# Substitutions in a minibinder against a KEOPS complex subunit

The target was a KEOPS complex subunit from Thermococcaceae.

Target sequence: MRIKAEAYLVWEYEREEVAEAIAKAVNVDNISIPDGLKKSLNLITFPDGARVVTKVKYEGEIESLIVALDDLIFAIKVAEEVL

Starting binder sequence: NAIPESQRIEIEITLKESENLEEKAKKIIRLFKRFRENDVKEIAERLGLEDQADKLLEQSKENSTLRVEKDDGSSGKPITITFTQKLDLKKLLN

Modelled complex:
């Protein structure tokens, strides 16, 4: 059940300061990629104006991609709550 | 600690080079539906509006899209899943 996937995720907020703070918080190791996934998952999160952008490239089992997306969404929500 | 006054989410996922891509796309669709429901529950809790959560969920569904695009469904070509959502607290609290 292997797939190749590309994802583009954008969270747009009301101000640049919010987006910058959230992207910074997400990048301070709030996302942990298991060693077994590091070879098959390329994920980068960065601010772009008032947007937080994540680009994902993945090859492997669909269930692992879903877990990674769940973890990313959770990290963003945590960042929103603590800022 | 502040919930943003507005938030717009756009997610695009393209799946390719696999068998049963339609079945795999359904798993991603379930993820997005769960995310939307959980997001509404969290907002309702933070605002003290838990008894209005069903109403808030209906409003959220009206302001979101979940689309699946594929070339013809029979060729093994990529499937693209797009989820968008706009959250406006003024509108939700109205």
């Amino acid at each position: 059940m292997r797939i190749k996937a590309e994802a583009y995720l954008v969270w747009e907020y009301e101000r640049e300061e919010v987006a910058e703070a959230i992207a910074k918080a997400v990048n301070v190791d709030n996302i942990s990629i298991p060693d077994g996934l590091k070879k098959s998952l390329n994920l980068i999160t960065f601010p772009d104006g008032a947007r937080v952008v994540t680009k994902v490239k993945y090859e492997g089992e669909i269930e692992s991609l879903i877990v990674a997306l769940d973890d990313l969404i959770f990290a963003i929500k945590v960042a929103e709550e603590v800022l | 600690n502040a919930i943003p006054e507005s938030q717009r989410i756009e997610i695009e996922i393209t799946l390719k080079e696999s068998e049963n891509l339609e079945e795999k796309a359904k798993k991603i669709i379930r993820l997005f539906k769960r995310f939307r429901e959980n997001d509404v529950k969290e907002i309702a809790e933070r605002l003290g509006l838990e008894d209005q959560a069903d109403k808030l969920l209906e409003q959220s569904k009206e302001n979101s899209t979940l689309r699946v695009e594929k070339d013809d469904g029979s060729s093994g070509k990529p499937i693209t899943i797009t989820f968008t959502q706009k959250l406006d607290l003024k509108k939700l609290l109205n």

All structures and binding effects described here, however plausible, were computed rather than measured.

## I11V, L15N and E17D

Binder I11 rested on target L9, L15 grazed the target's first strand, and E17 formed a salt bridge with target K4. Together, the substitutions yielded a far looser predicted binder. No reliable pose emerged, though shrinking one hydrophobic strand residue and making another polar may have undermined packing. Like every variant that brought no improvement, this one was discarded.

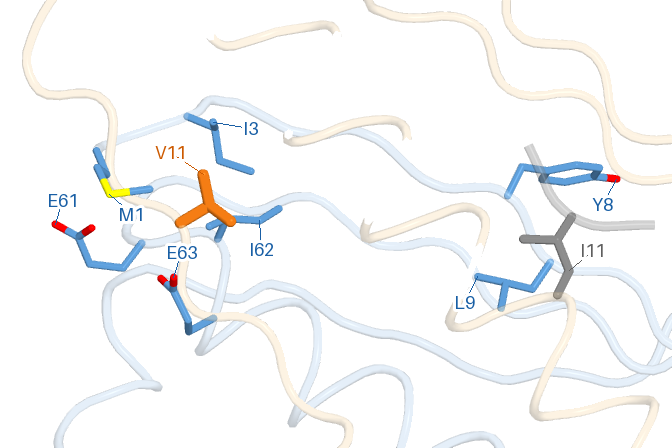
I11V is overlaid on the earlier pose near target Y8, L9 and I62, with the old side chain gray, the new one orange and target residues blue. Here and below, any dashes link polar atoms that lie close in one sampled model; the description keeps to bonds found in a majority of the models.

## S6P, E12T and D39Q

Binder S6 brushed target E12 to E14, binder E12 paired its backbone with target Y8, and D39 formed a salt bridge with target K77. Against the starting design, predicted binding was better. P6 lay against target W11 and Y13, T12 kept the pairing, and Q39 hydrogen-bonded to target K77. Proline suits aromatic surfaces and may have helped, although no substitution was tested alone. All three were carried forward.

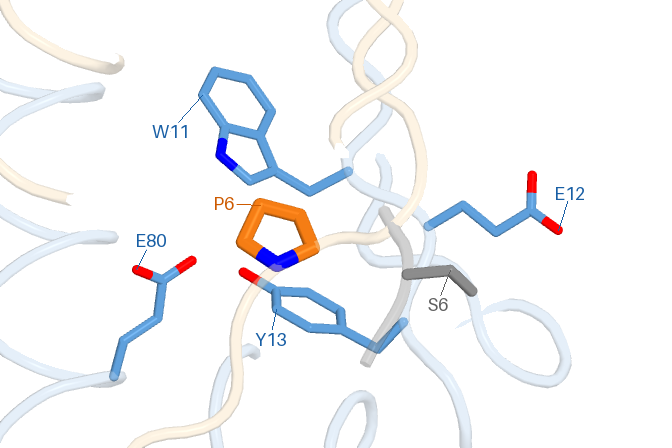
S6P is shown with target W11, E12, Y13 and E80.

## P4H, P6A and E10Q

In the binder's opening loop, P4 touched target V18, E80 and L83, and P6 touched target W11 and Y13. Strand residue E10 paired with target V10. With these substitutions, the best design so far was roughly matched in predicted binding. The pose changed, and H4 took over target W11 and Y13, perhaps compensating for the loss of P6.

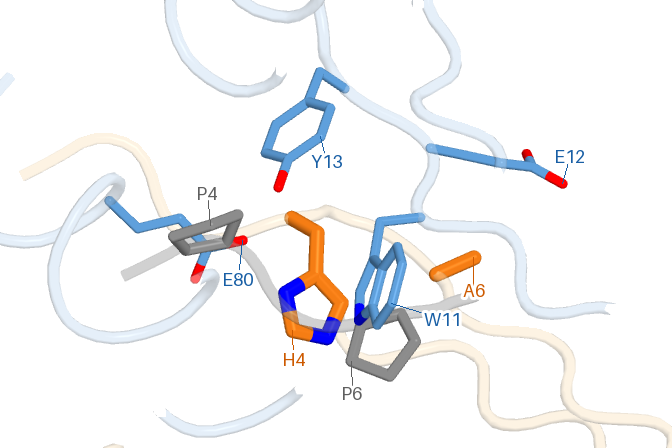
P4H and P6A are shown with target W11, E12, Y13 and E80.

## I28W, R34K and R46V

On the binder helix, I28 touched target I62, while R34 and R46 formed salt bridges with target D70 and E81, respectively. Under these substitutions, predicted binding was far worse. The binder could not be placed reliably, so crowding by the bulky tryptophan was only a possible explanation.

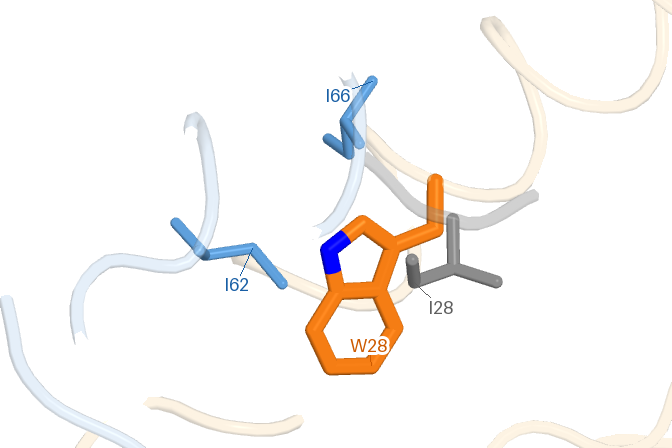
I28W is overlaid on the earlier pose beside target I62 and I66.

## P4L, E10Q and T14A

Binder P4 sat against target V18, E80 and L83, while E10 and T14 paired with target V10 and E6. The variant's predicted affinity sank far below that of the best design so far. Both backbone pairings survived, but L4 found no lasting contact. Since E10Q had been tolerated before, suspicion fell on the detached loop residue or on alanine's weak preference for strands.

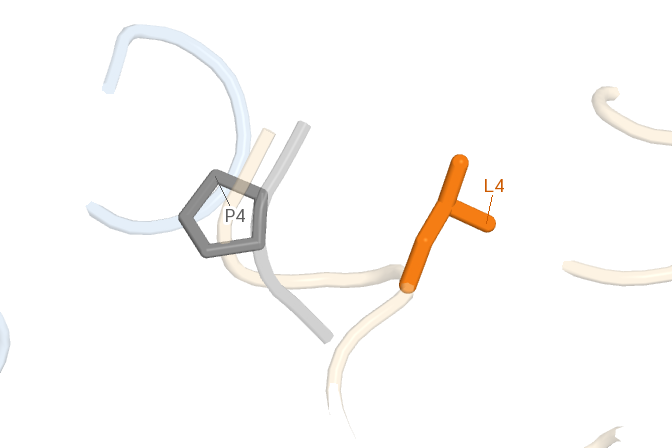
P4L is shown with no target residue close enough to draw.

## P4Y, R8Y and N20L

Binder P4 occupied the patch around target V18, R8 paired with target E12, and N20 grazed target M1. The substitutions greatly destabilized the modelled complex. In a different pose, Y4 made only faint contact and binder Y8 paired with target V10, suggesting that the strand had slipped out of register.

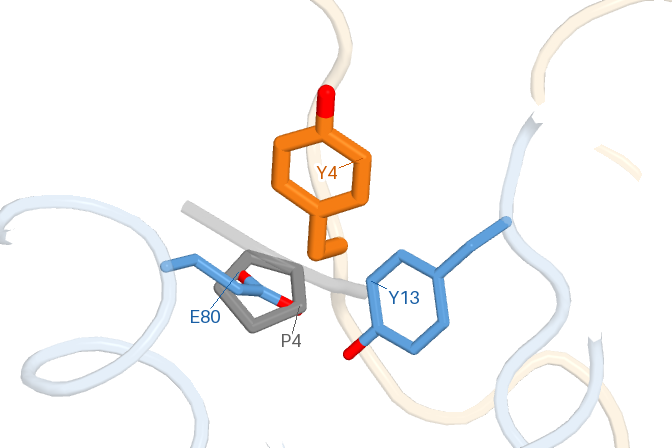
P4Y is shown with target Y13 and E80.

## P6E, K27F and F35Y

Binder P6 touched target W11 and Y13, K27 formed a salt bridge with target E63, and F35 lay against target W11 and I73. These substitutions gave a looser predicted binder. The pose changed, moving F27 to target M1 and Y35 to target I66. Binder E6 approached target E12, and repulsion between them may have contributed.

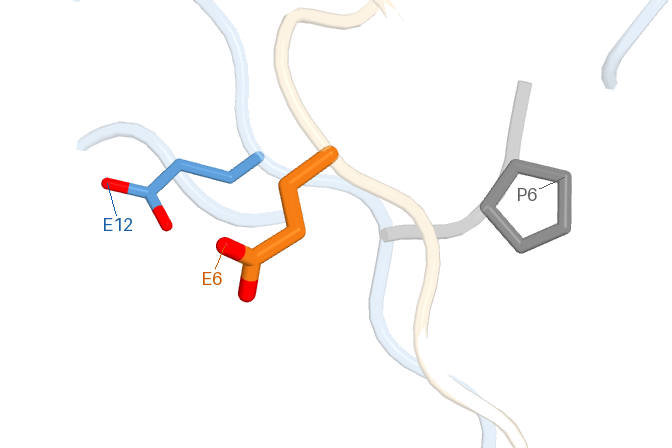
P6E is shown with target E12.

## I3T, E42H and R46Q

Binder I3 rested on target E80 and E81, while E42 and R46 formed salt bridges with target K77 and E81, respectively. Relative to the best design so far, computed binding was far worse. All three new side chains only skimmed the target, probably loosening the hold on the end of its last helix.

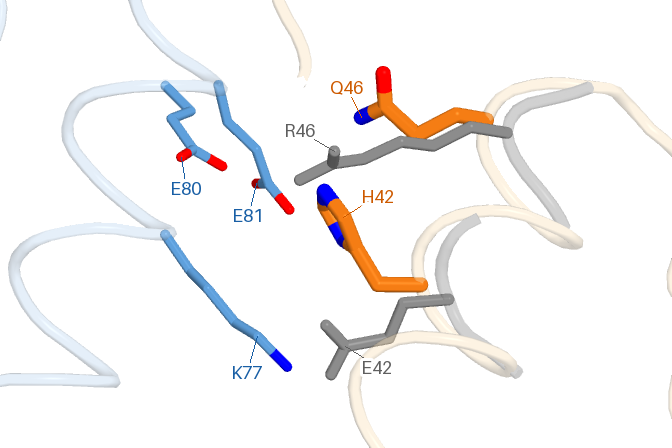
E42H and R46Q are shown with target K77, E80 and E81.

## I13L, K16P and E17I

Binder I13 grazed target E6, A7 and L69. K16 held target K4 through the backbone, and E17 held it through a salt bridge. The best design so far remained much the better predicted binder. The pose changed and both links to target K4 vanished. Proline lacks a backbone amide hydrogen, so it may have broken the pairing at this end of the strand.

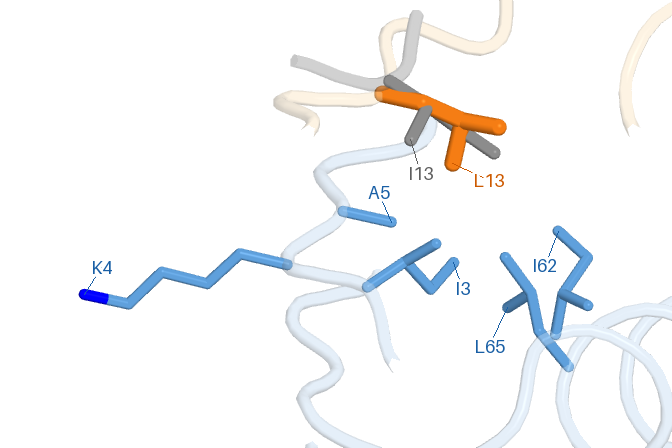
I13L is shown with target I3, K4, A5, I62 and L65.

## R8K, K16H and R46S

Binder R8 and K16 made backbone hydrogen bonds to target E12 and K4, and R46 formed a salt bridge with target E81. Predicted binding was essentially unaffected. Both backbone links persisted, as expected of bonds that need no particular side chain. S46 lost contact, suggesting that the salt bridge was dispensable here.

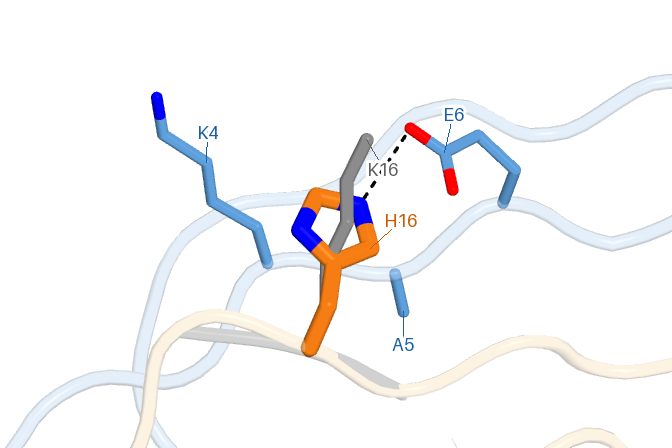
K16H is shown with target K4, A5 and E6.

## A2P, E17A and R34E

Binder A2 had no lasting contact, while E17 and R34 formed salt bridges with target K4 and D70. The variant's expected affinity fell far below that of the best design so far. Both bridges disappeared and the pose shifted. Reversing the charge that faced target D70 was a plausible cause.

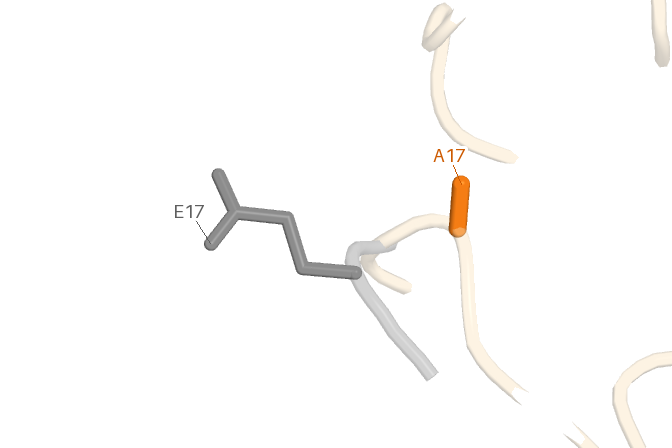
E17A is shown with no target residue near enough to draw.

## R8N, L21V and E42R

Binder R8 paired with target E12, L21 had no stable contact, and E42 formed a salt bridge with target K77. The substitutions destabilized the modelled complex. N8 kept its pairing and R42 gained salt bridges to target E80 and E81, while E17 lost target K4. These mixed changes did not clearly explain the decline.

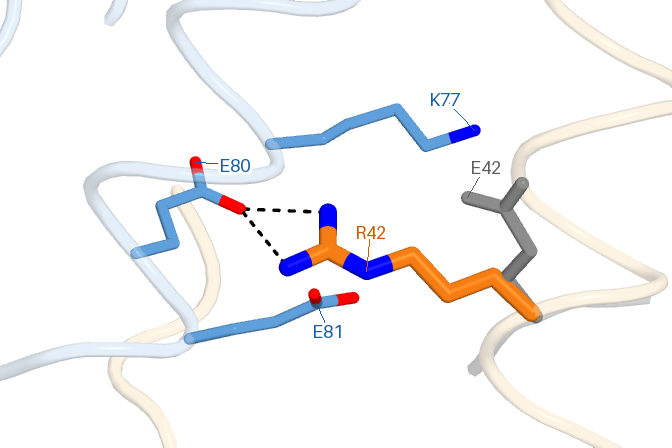
E42R is shown with target K77, E80 and E81.

## L15W, S18K and Q39L

Binder L15 lightly touched the target's first strand and its I62 and L65. S18 hydrogen-bonded to the backbone of target R2, and Q39 to target K77. The substitutions produced a much looser predicted binder. W15 met target A5, K18 lost contact, and L39 moved to target I73. Tryptophan's bulk or the lost hydrogen bond at position 39 may have been responsible.

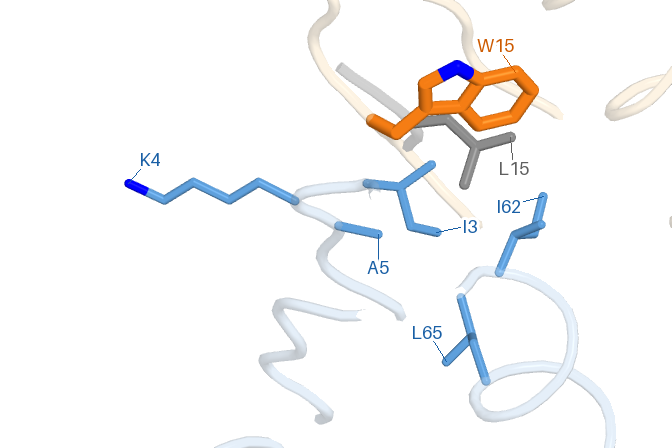
L15W is shown with target I3, K4, A5, I62 and L65.

## P6S, E17A and R36F

Binder P6 lay against target W11 and Y13, E17 formed a salt bridge with target K4, and R36 had no lasting contact. Compared with the best design so far, predicted binding was about equivalent. In a different pose, S6 hydrogen-bonded to target E12, perhaps offsetting the lost packing. A17 made no stable contact, and its tolerance here pointed toward R34E in the earlier E17A variant.

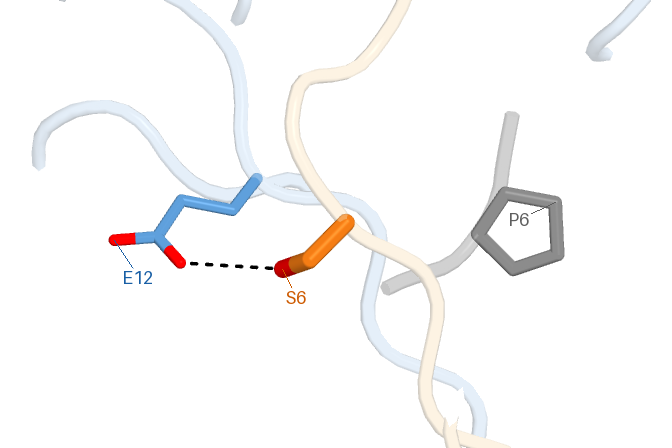
P6S is shown with target E12.

## I11L, S18L and K27M

Binder I11 touched target L9 and W11, S18 engaged target R2 and I3, and K27 lay on target I62 with a salt bridge to target E63. With these substitutions, the best design so far was outperformed in predicted binding. L11 kept target L9, L18 lost contact, and M27 spread across target M1, I62 and E63. Elsewhere, R8 gained a salt bridge to target E12. Methionine's flexible, nonpolar chain may have suited its partly hydrophobic patch, but the credit could not be divided. All three were carried forward.

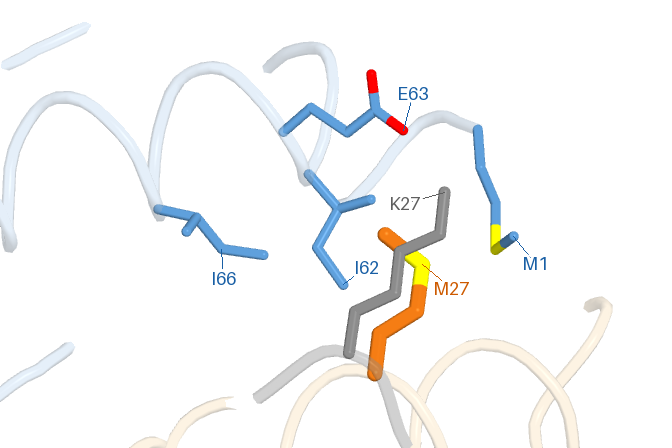
K27M is shown with target M1, I62, E63 and I66.

## P4S, L31A and E42D

Binder P4 touched target V18 and E80, L31 touched target I66, and E42 formed a salt bridge with target K77. Under these substitutions, computed binding was far worse. A31 and D42 kept those partners, but S4 left target V18, and binder I3 lost target E80 and E81. A floppier loop and thinner helix packing were possible reasons.

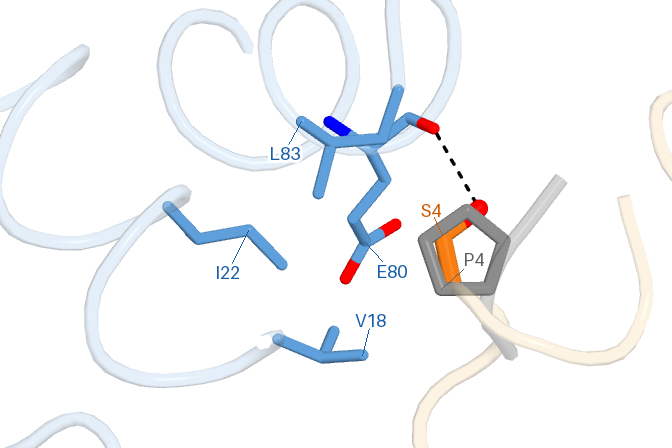
P4S is shown with target V18, I22, E80 and L83.

## R8E, F35L and Q39H

Binder R8 formed a salt bridge with target E12, F35 rested on target W11 and I73, and Q39 engaged target W11 and K77. Predicted affinity dropped far below that of the best design so far. No dependable pose emerged, but repulsion from target E12 and reduced aromatic packing could both have contributed.

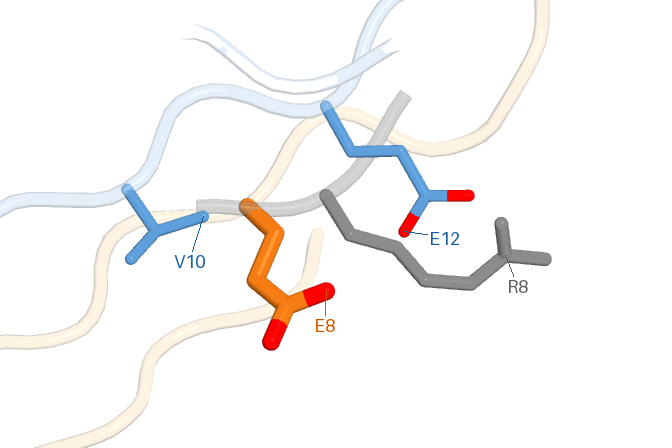
R8E is overlaid on the earlier pose beside target V10 and E12.

## R8E, Q39N and E42T

Binder R8 faced target E12, while Q39 and E42 both held target K77. The substitutions were predicted to destabilize the complex severely. Again the pose was uncertain. The shared R8E suggested charge repulsion, although shortening both partners of target K77 offered another explanation.

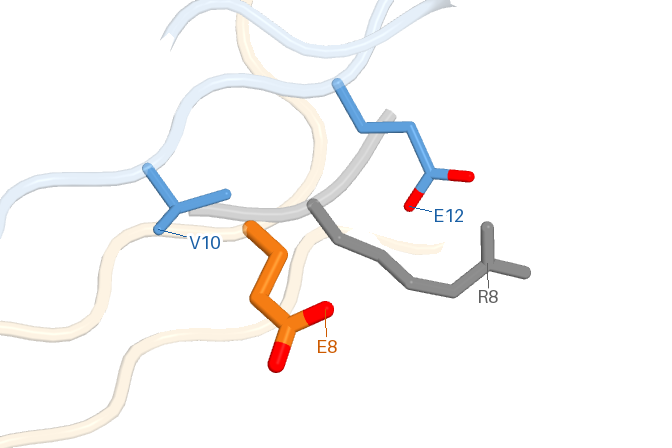
R8E is shown with target V10 and E12.

## M27E, Q39V and Q52L

Binder M27 covered target M1, I62 and E63, Q39 engaged target W11 and K77, and Q52 had no stable contact. The substitutions yielded a far looser predicted binder. E27 sat near the like charge of target E63, and V39 moved to target I73, giving up the hydrogen bond. Either change could have been costly.

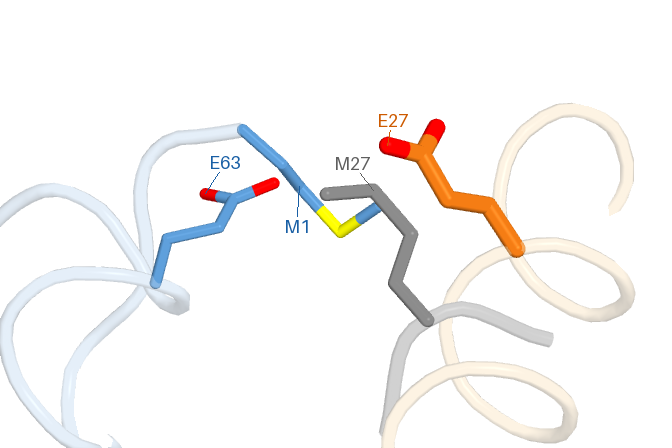
M27E is shown with target M1 and E63.

## The final design and what the target wanted

The best design overall combined S6P, E12T and D39Q with I11L, S18L and K27M. It had a confidently modelled interface and far better predicted binding than the starting design.

Final binder sequence: NAIPEPQRIELTITLKELENLEEKAKMIIRLFKRFRENQVKEIAERLGLEDQADKLLEQSKENSTLRVEKDDGSSGKPITITFTQKLDLKKLLN

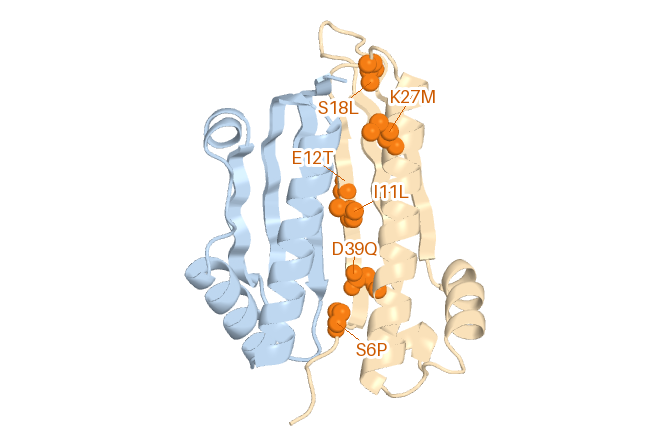
The final complex is shown with the target pale blue, the binder pale orange and the side chains that differ from the start as orange spheres.

The predictions favored a binder strand whose backbone paired along target K4 to E12, with a hydrophobic residue at binder position 11 against target L9 and a positive one at position 8 beside target E12. In the preceding loop, prolines at positions 4 and 6 covered target V18, W11 and Y13, though some replacements held level in other poses.

Along the binder helix, they favored nonpolar M27, L31 and F35 over target I62, I66 and I73, along with positive R34 opposite target D70, and hydrogen-bonding Q39 and acidic E42 around target K77. Salt bridges from binder positions 17 and 46 appeared dispensable.

The predictions disfavored variants with acidic residues at binder positions 6, 8, 27 or 34, all near target acids. They also disfavored proline at 16, tryptophan at 15 or 28, and nonpolar residues at 39. Because substitutions always came in groups, each of these preferences remained an inference.